Engineer: The target is a cytochrome c domain-containing protein from Thioclava.

Target sequence: MRRLDTHSGTALTGLVTALVLCASAAYPGSSDQQALFTSKQASSGHDVYKKHCADCHGSDLMGDAGPALAGKKFADSLDYSGMTGKQLYDFIAKHMPKDDPGELTDKQYLQTFAYLLCKNGFKPGDSAIDQKAIDAMDLQPLPDSSQPSCD

Starting binder: QEYSGKPLMWVPYVINGEVRALLEIYALNDGSLLVKDVIDGTLKKIKVSPKDDDRIYTITVTTEKNEKAKVKIEYESEDDDGNPVFKLVKD

The predicted pose of the binder on its target:
């Protein structure tokens, strides 16, 4: 008169295993590893942005003759388009500044992108931004933490 | 006839994993919309369908490769200066 208790064993084991796997799959390691640029790159990017971008996009990145590059309007535009970091960077490097597309150096585009990321809440770190990091990044969702110093 | 004032909004267009266009949307004095592509020469045709009830516009974009996509924008409110504010309608 042995009864196999497969129900209790299966349910408990399955539930605990599923919770552990879900927690492991949900851990935020990839987004926390997005220290994609140095403080120096962001600071240099601010200088490039001031000289080449701010006249159209505003010194505050809130837009004027060109679109916002930070804030709700920018976030909504990214969400609508599903644009990746690679797509955004490649568009900027190819088509901006509008009056002279592609006029900046590769270094200046990377520095400007670092500044843009910083102004959108991405935190600087010890790794310099490069094309490989941009191609692999998770741009969305944008970080909730606002405004590290990007100078 | 040139458009006047600043654009109401910009809409990026991603087709097949690539940004194909950046649309600038202007309000004209007669209440209609003008849509321009910032990167000129990437689009074959831009059609703005007439508003049916003054709330929703459909902007149809045709690329040089005959790819078609649609953007819908919906009137939401006016800003403090009386300019119309639209929101993007996600498909």
């Amino acid at each position: 008169m042995r009864r196999l208790d497969t129900h209790s064993g299966t349910a408990l084991t399955g539930l605990v295993t599923a919770l552990v796997l879900c927690a492991s799959a949900a851990y935020p390691g990839s987004s926390d590893q997005q220290a994609l640029f140095t403080s120096k790159q962001a600071s240099s990017g601010h200088d490039v942005y001031k000289k080449h971008c701010a006249d159209c996009h505003g010194s505050d990145l809130m837009g004027d003759a060109g679109p916002a590059l930070a804030g709700k309007k920018f976030a909504d535009s990214l969400d609508y388009s599903g644009m990746t970091g690679k797509q955004l960077y490649d568009f900027i490097a190819k088509h901006m500044p509008k009056d002279d597309p592609g006029e900046l150096t590769d270094k200046q585009y990377l520095q400007t992108f670092a500044y843009l990321l910083c102004k959108n809440g991405f935190k600087p770190g010890d790794s310099a931004i490069d094309q490989k990091a941009i191609d692999a990044m998770d741009l969305q969702p944008l970080p909730d933490s606002s405004q590290p110093s990007c100078d | 006839q040139e458009y006047s004032g600043k654009p109401l909004m910009w809409v990026p267009y991603v087709i097949n994993g690539e940004v194909r266009a950046l649309l600038e949307i202007y309000a004209l004095n007669d209440g209609s919309l003008l849509v321009k592509d910032v990167i000129d020469g990437t689009l074959k045709k831009i059609k703005v369908s007439p508003k049916d009830d003054d709330r929703i516009y459909t902007i149809t974009v045709t690329t040089e490769k005959n790819e078609k996509a649609k953007v819908k924008i919906e009137y939401e409110s006016e800003d403090d200066d009386g300019n119309p504010v639209f929101k993007l309608v996600k498909d």

Analyst: All structures and outcomes here are computed rather than measured, with each effect coming from a comparison of predicted interfaces.

Engineer: What does W10H+Y13V+A69I do to the starting binder?

Analyst: It ranks higher and becomes the best design so far. In the binder's first strand, Trp10 lies against the target's Ala65, Gly66 and Pro67, and the smaller His10 keeps Gly66 and Pro67. Positions 13 and 69 make no lasting target contact before or after. The swaps come together, so none can take the credit alone.

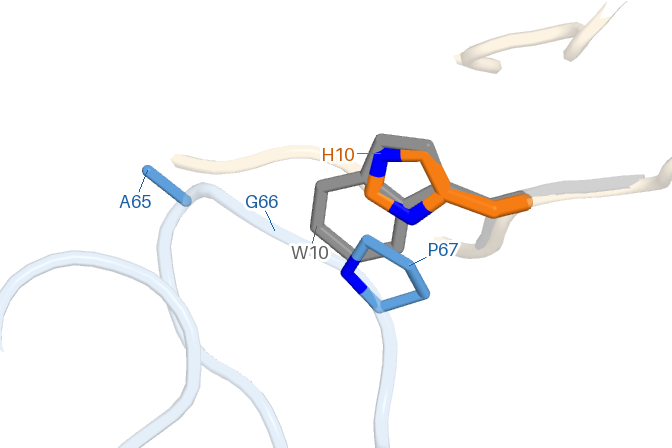
W10H with the old binder laid onto the new pose, showing the old side chain in gray, the new in orange, and target residues Ala65, Gly66 and Pro67 in blue. Here and below, any dashes link polar atoms that lie close in one sampled model; the description keeps to bonds found in a majority of the models.

Engineer: What about adding P12F in the same strand?

Analyst: The modelled interface improves, and the swap is carried forward. Pro12 touches the target's Ser81 and Met83, whereas Phe12 meets Met83 and Phe91 as the pose shifts. An aromatic ring probably fills this hydrophobic patch better.

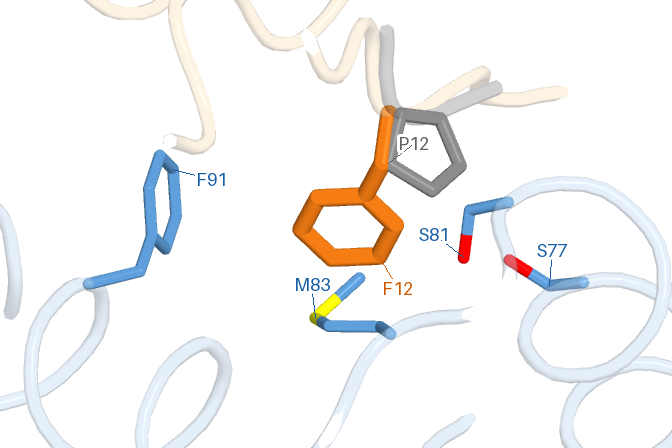
P12F with target Ser77, Ser81, Met83 and Phe91.

Engineer: And I39L, in a binder loop?

Analyst: That scores below the best design so far. Both side chains rest against the target's helical Phe91 and His95, but the mutant lacks a hydrogen bond that binder His10 now makes to the target's Ala65 backbone. The different branching may nudge the binder out of position.

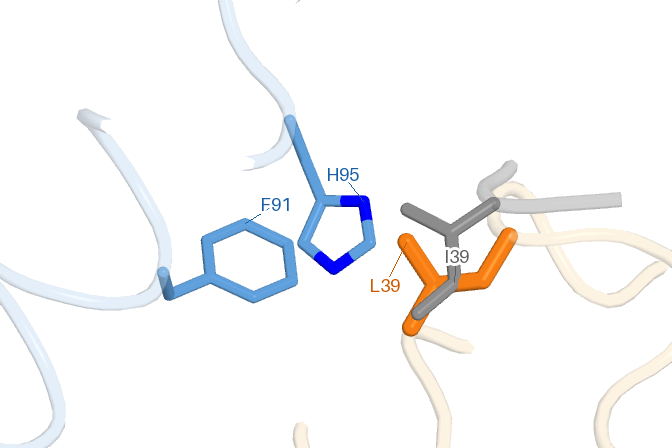
I39L with target Phe91 and His95.

Engineer: How does L22Q in the second strand fare?

Analyst: The predicted effect is negative. Gln22 still touches the target's Phe91, but a polar amide probably suits that ring less than leucine does. Binder Glu24 gains a salt bridge to target Lys98, while the binder's Val19, Ile39 and Val71 lose touch with Met83, His95 and Tyr80, respectively.

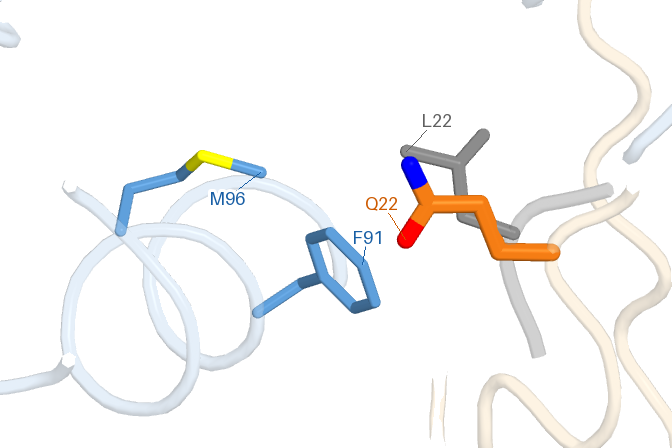
L22Q with target Phe91 and Met96.

Engineer: What happens with V38G?

Analyst: It ranks higher and is the new best design so far. In a binder loop, Val38 leans on the target's Lys98, whereas Gly38 hydrogen-bonds to it through the backbone. Binder Glu24 gains the Lys98 salt bridge, and Phe12 and Leu22 reach target Pro67. Removing the side chain may let the surfaces settle closer.

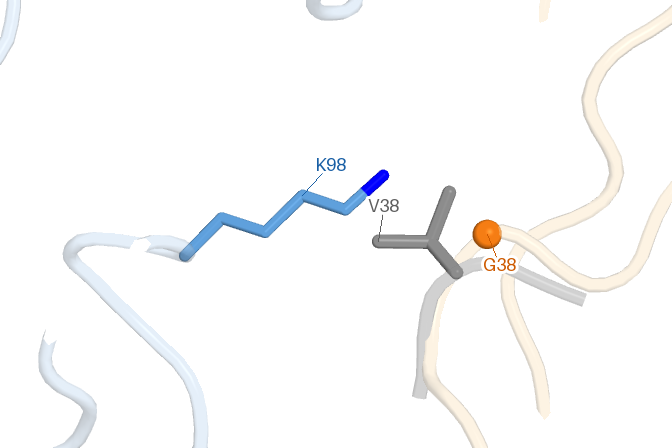
V38G with target Lys98.

Engineer: Does N29K change anything?

Analyst: It is predicted to be neutral and is not kept. Neither residue at this binder loop position engages the target, so the added charge has no evident partner there.

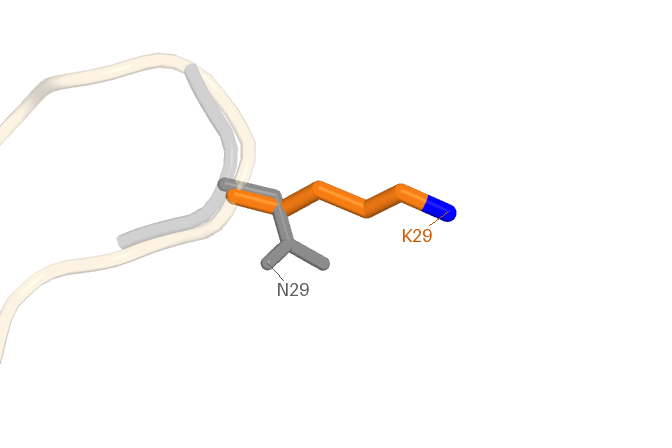
N29K, with no target residue close enough to draw.

Engineer: What about F86Y in the seventh strand?

Analyst: The ranking is about the same, so Phe86 stays. Neither ring has a steady target contact. Binder Val11 loses touch with target Tyr80, at no apparent cost.

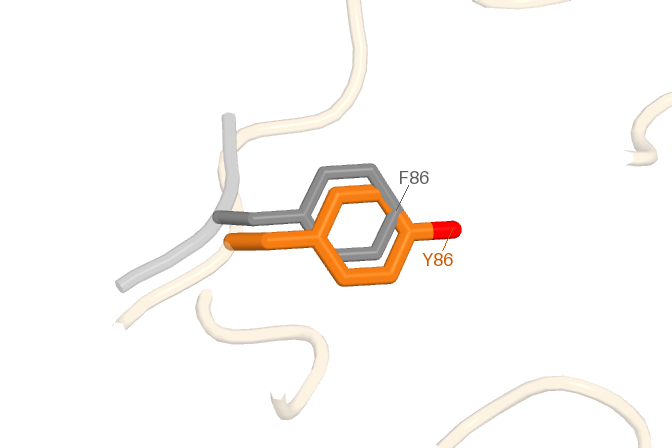
F86Y, with no target residue in drawing range.

Engineer: And R55K in the fifth strand?

Analyst: It scores level with the best design so far and is set aside. One positive side chain replaces another, and neither engages the target.

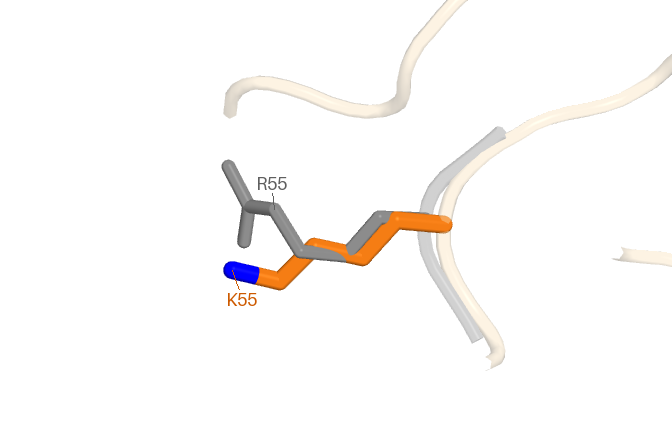
R55K, with no target residue near enough to show.

Engineer: What does F12K do?

Analyst: The modelled interface deteriorates sharply. Phe12 nestles among the target's Pro67, Met83 and Phe91, but with lysine the binder cannot be placed reliably. Losing the ring and bringing a charge to a hydrophobic patch probably both hurt.

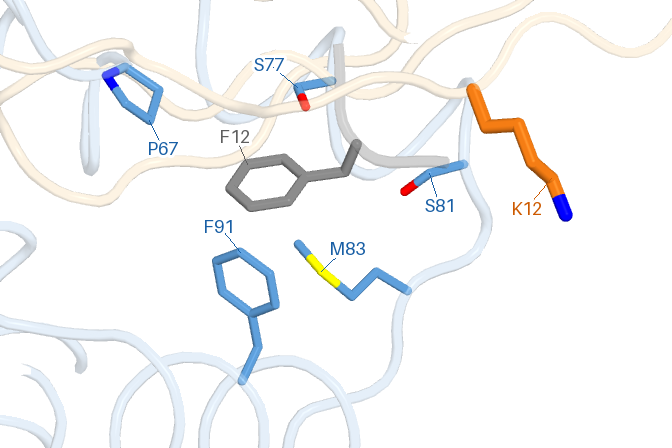
F12K laid onto the earlier design's pose, with target Pro67, Ser77, Ser81, Met83 and Phe91.

Engineer: How about P7F?

Analyst: It ranks far lower. In a binder loop, Pro7 sits against the target's Ala65, while Phe7 finds no lasting partner. The binder's Lys6, Phe12 and Val71 also stop packing against Asp64, Pro67 and Tyr80, respectively. Proline's rigidity may hold this loop in a shape that fits the target.

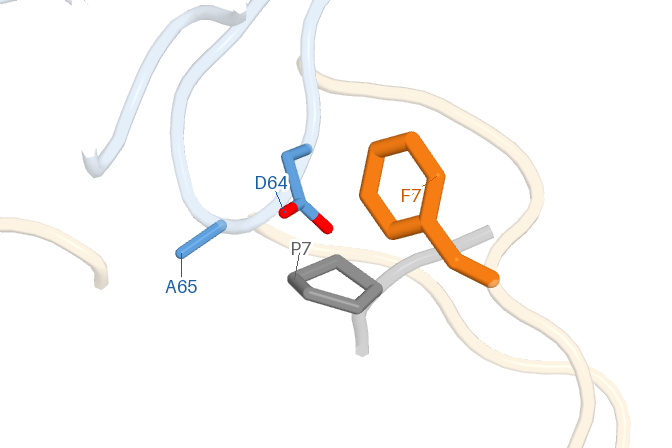
P7F with target Asp64 and Ala65.

Engineer: What is the result of L34K in the third strand?

Analyst: The predicted effect is negligible, and Leu34 stays. Neither side chain engages the target, and binder Val71 slips from target Tyr80 without an evident penalty.

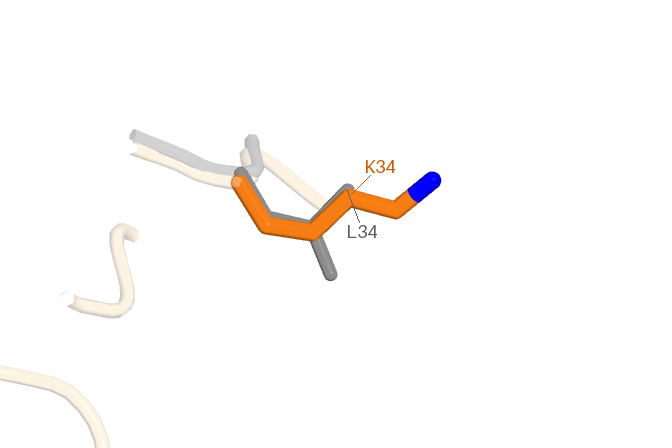
L34K, with no target residue close enough to draw.

Engineer: And F12P?

Analyst: It is predicted to be strongly deleterious. Pro12 returns to the target's Ser81 and Met83, giving up Pro67 and Phe91, and binder Val71 loses Tyr80. This reversal supports the idea that the large ring anchors the interface.

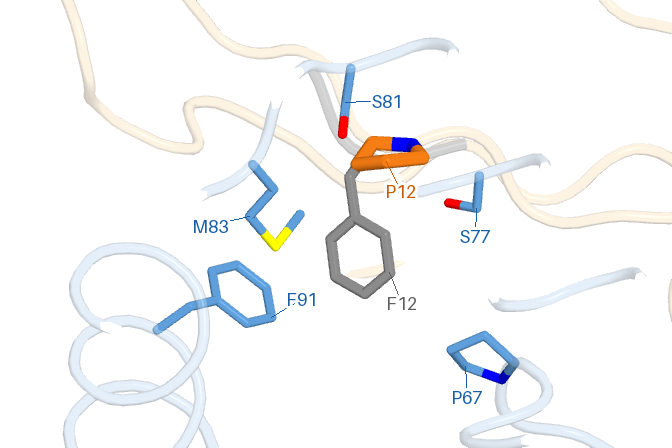
F12P with target Pro67, Ser77, Ser81, Met83 and Phe91.

Engineer: Where does K70R in the sixth strand land?

Analyst: It ranks about level and is not adopted. Lysine and arginine carry the same charge, and both only graze the target's Tyr80.

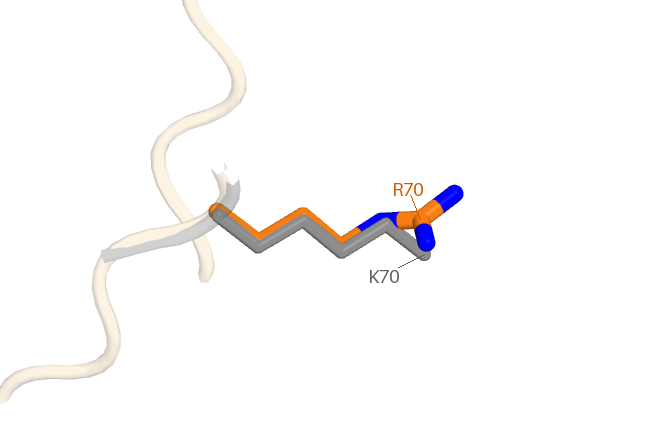
K70R, with no target residue in drawing range.

Engineer: What about S4N+L34K+D40K?

Analyst: The modelled interface holds steady, and none of the swaps is kept. Binder loop positions 4 and 40 and strand position 34 have no stable target contact either way, which may explain why the extra positive charge matters little.

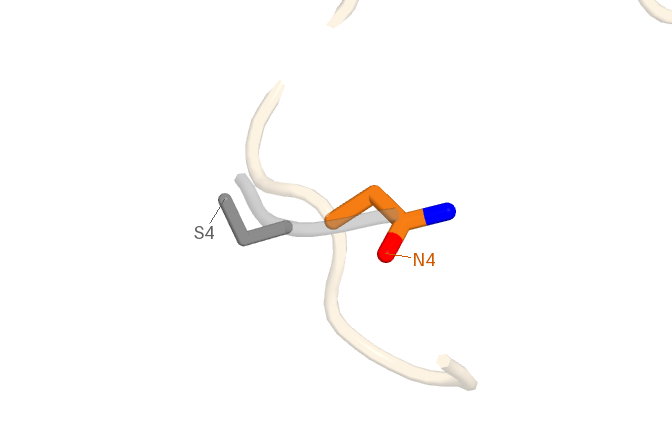
S4N, with no target residue near enough to show.

Engineer: What does E24L do in the second strand?

Analyst: It is predicted to be neutral, so Glu24 stays. The salt bridge to target Lys98 gives way to leucine touching Pro67. Binder His10 trades Ala65 and Gly66 for Phe74, and Phe12 loses Pro67. Meanwhile, binder Lys6 hydrogen-bonds to the target's Met62 backbone and Pro7 reaches Gly66. The gains and losses seem to cancel.

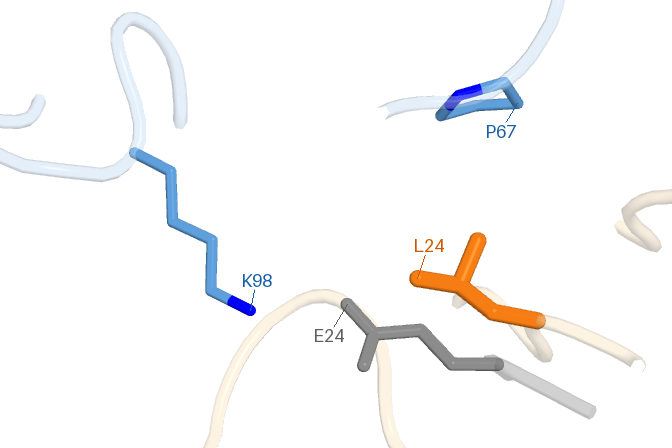
E24L with target Pro67 and Lys98.

Engineer: How does H10F compare?

Analyst: It scores below the best design so far. Phe10 covers the target's Ala65, Gly66 and Pro67, but its ring cannot make histidine's hydrogen bond to the Ala65 backbone. Binder Phe12 and Leu22 also lose Pro67, and Val71 loses Tyr80. A compact, polar ring seems to suit this target loop's exposed backbone.

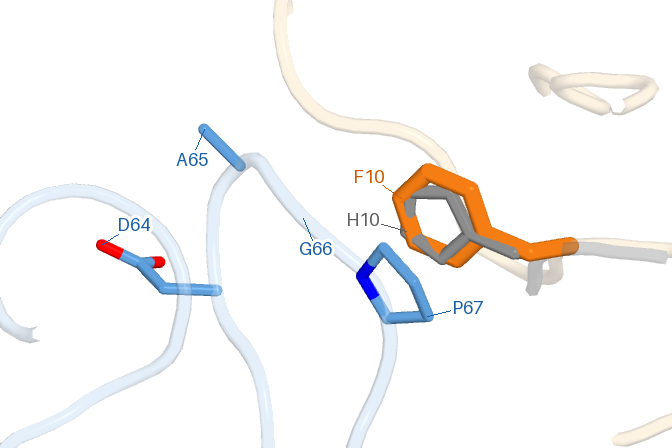
H10F with target Asp64, Ala65, Gly66 and Pro67.

Engineer: And F12T?

Analyst: The predicted effect is strongly negative, and the binder's placement becomes uncertain. Threonine is probably too small and polar to span the target's Pro67, Met83 and Phe91 as phenylalanine does.

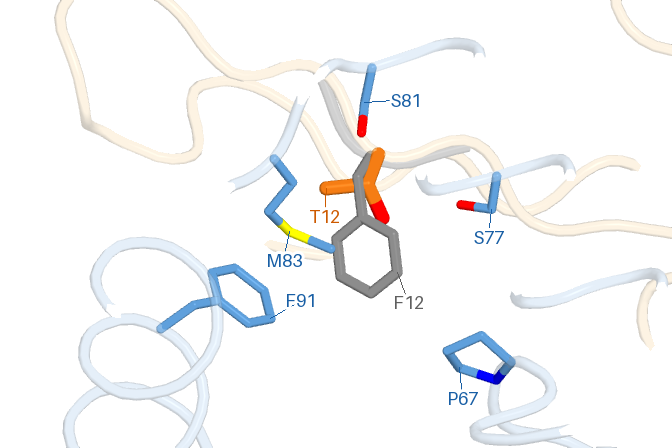
F12T laid onto the earlier design's pose, with target Pro67, Ser77, Ser81, Met83 and Phe91.

Engineer: What about V14A in the first strand?

Analyst: Its rank barely moves, so Val14 stays. Valine touches the target's Met83, and alanine touches Ser81 instead. The backbone hydrogen bond to target Gln87 passes from binder Gly17 to Asn16, and Gly17 bonds to the Ser81 backbone. Binder Val19 loses Gln87 and Val71 loses Tyr80, but the new bonds may compensate.

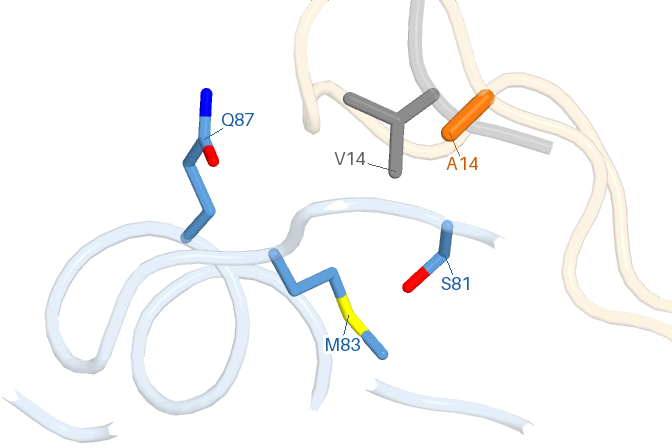
V14A with target Ser81, Met83 and Gln87.

Engineer: Which design is best overall?

Analyst: The one carrying W10H+P12F+Y13V+V38G+A69I. It ranks far above the start, with a confidently predicted interface.

Final binder: QEYSGKPLMHVFVVINGEVRALLEIYALNDGSLLVKDGIDGTLKKIKVSPKDDDRIYTITVTTEKNEKIKVKIEYESEDDDGNPVFKLVKD

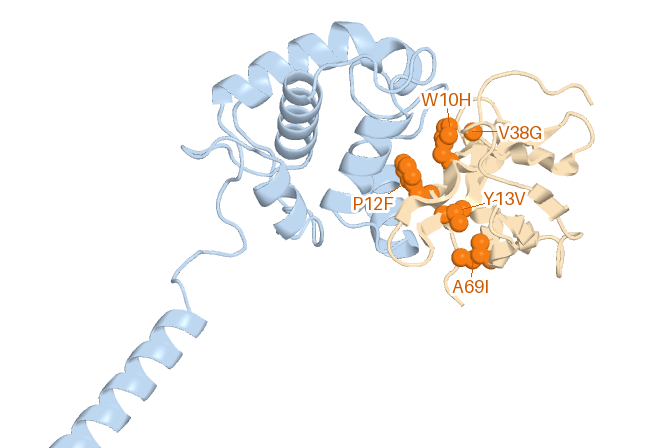
The final complex, with the target pale blue, the binder pale orange and side chains that differ from the start as orange spheres.

Engineer: So what does this target want from a binder?

Analyst: The predictions favor a hydrophobic center, above all phenylalanine at binder position 12 against the target's Pro67, Met83 and Phe91. Binder Val19, Leu22 and Ile39 surround it, with leucine preferred to glutamine at 22 and isoleucine to leucine at 39. Along the target's loop from Asp64 to Pro67, they favor proline at 7 and a hydrogen-bonding histidine at 10. Near target Lys98, they favor glycine at 38 for its backbone hydrogen bond, while position 24 accepts glutamate or leucine.

The binder's Val11, Val71 and Leu88 also meet target Tyr80, and its Lys6 and Lys90 form salt bridges with Asp64 and Asp79, though no swap tests these directly. Swaps confined to positions away from the interface make little predicted difference. The predictions argue against phenylalanine at 7 or 10, and strongly against proline, lysine or threonine at 12.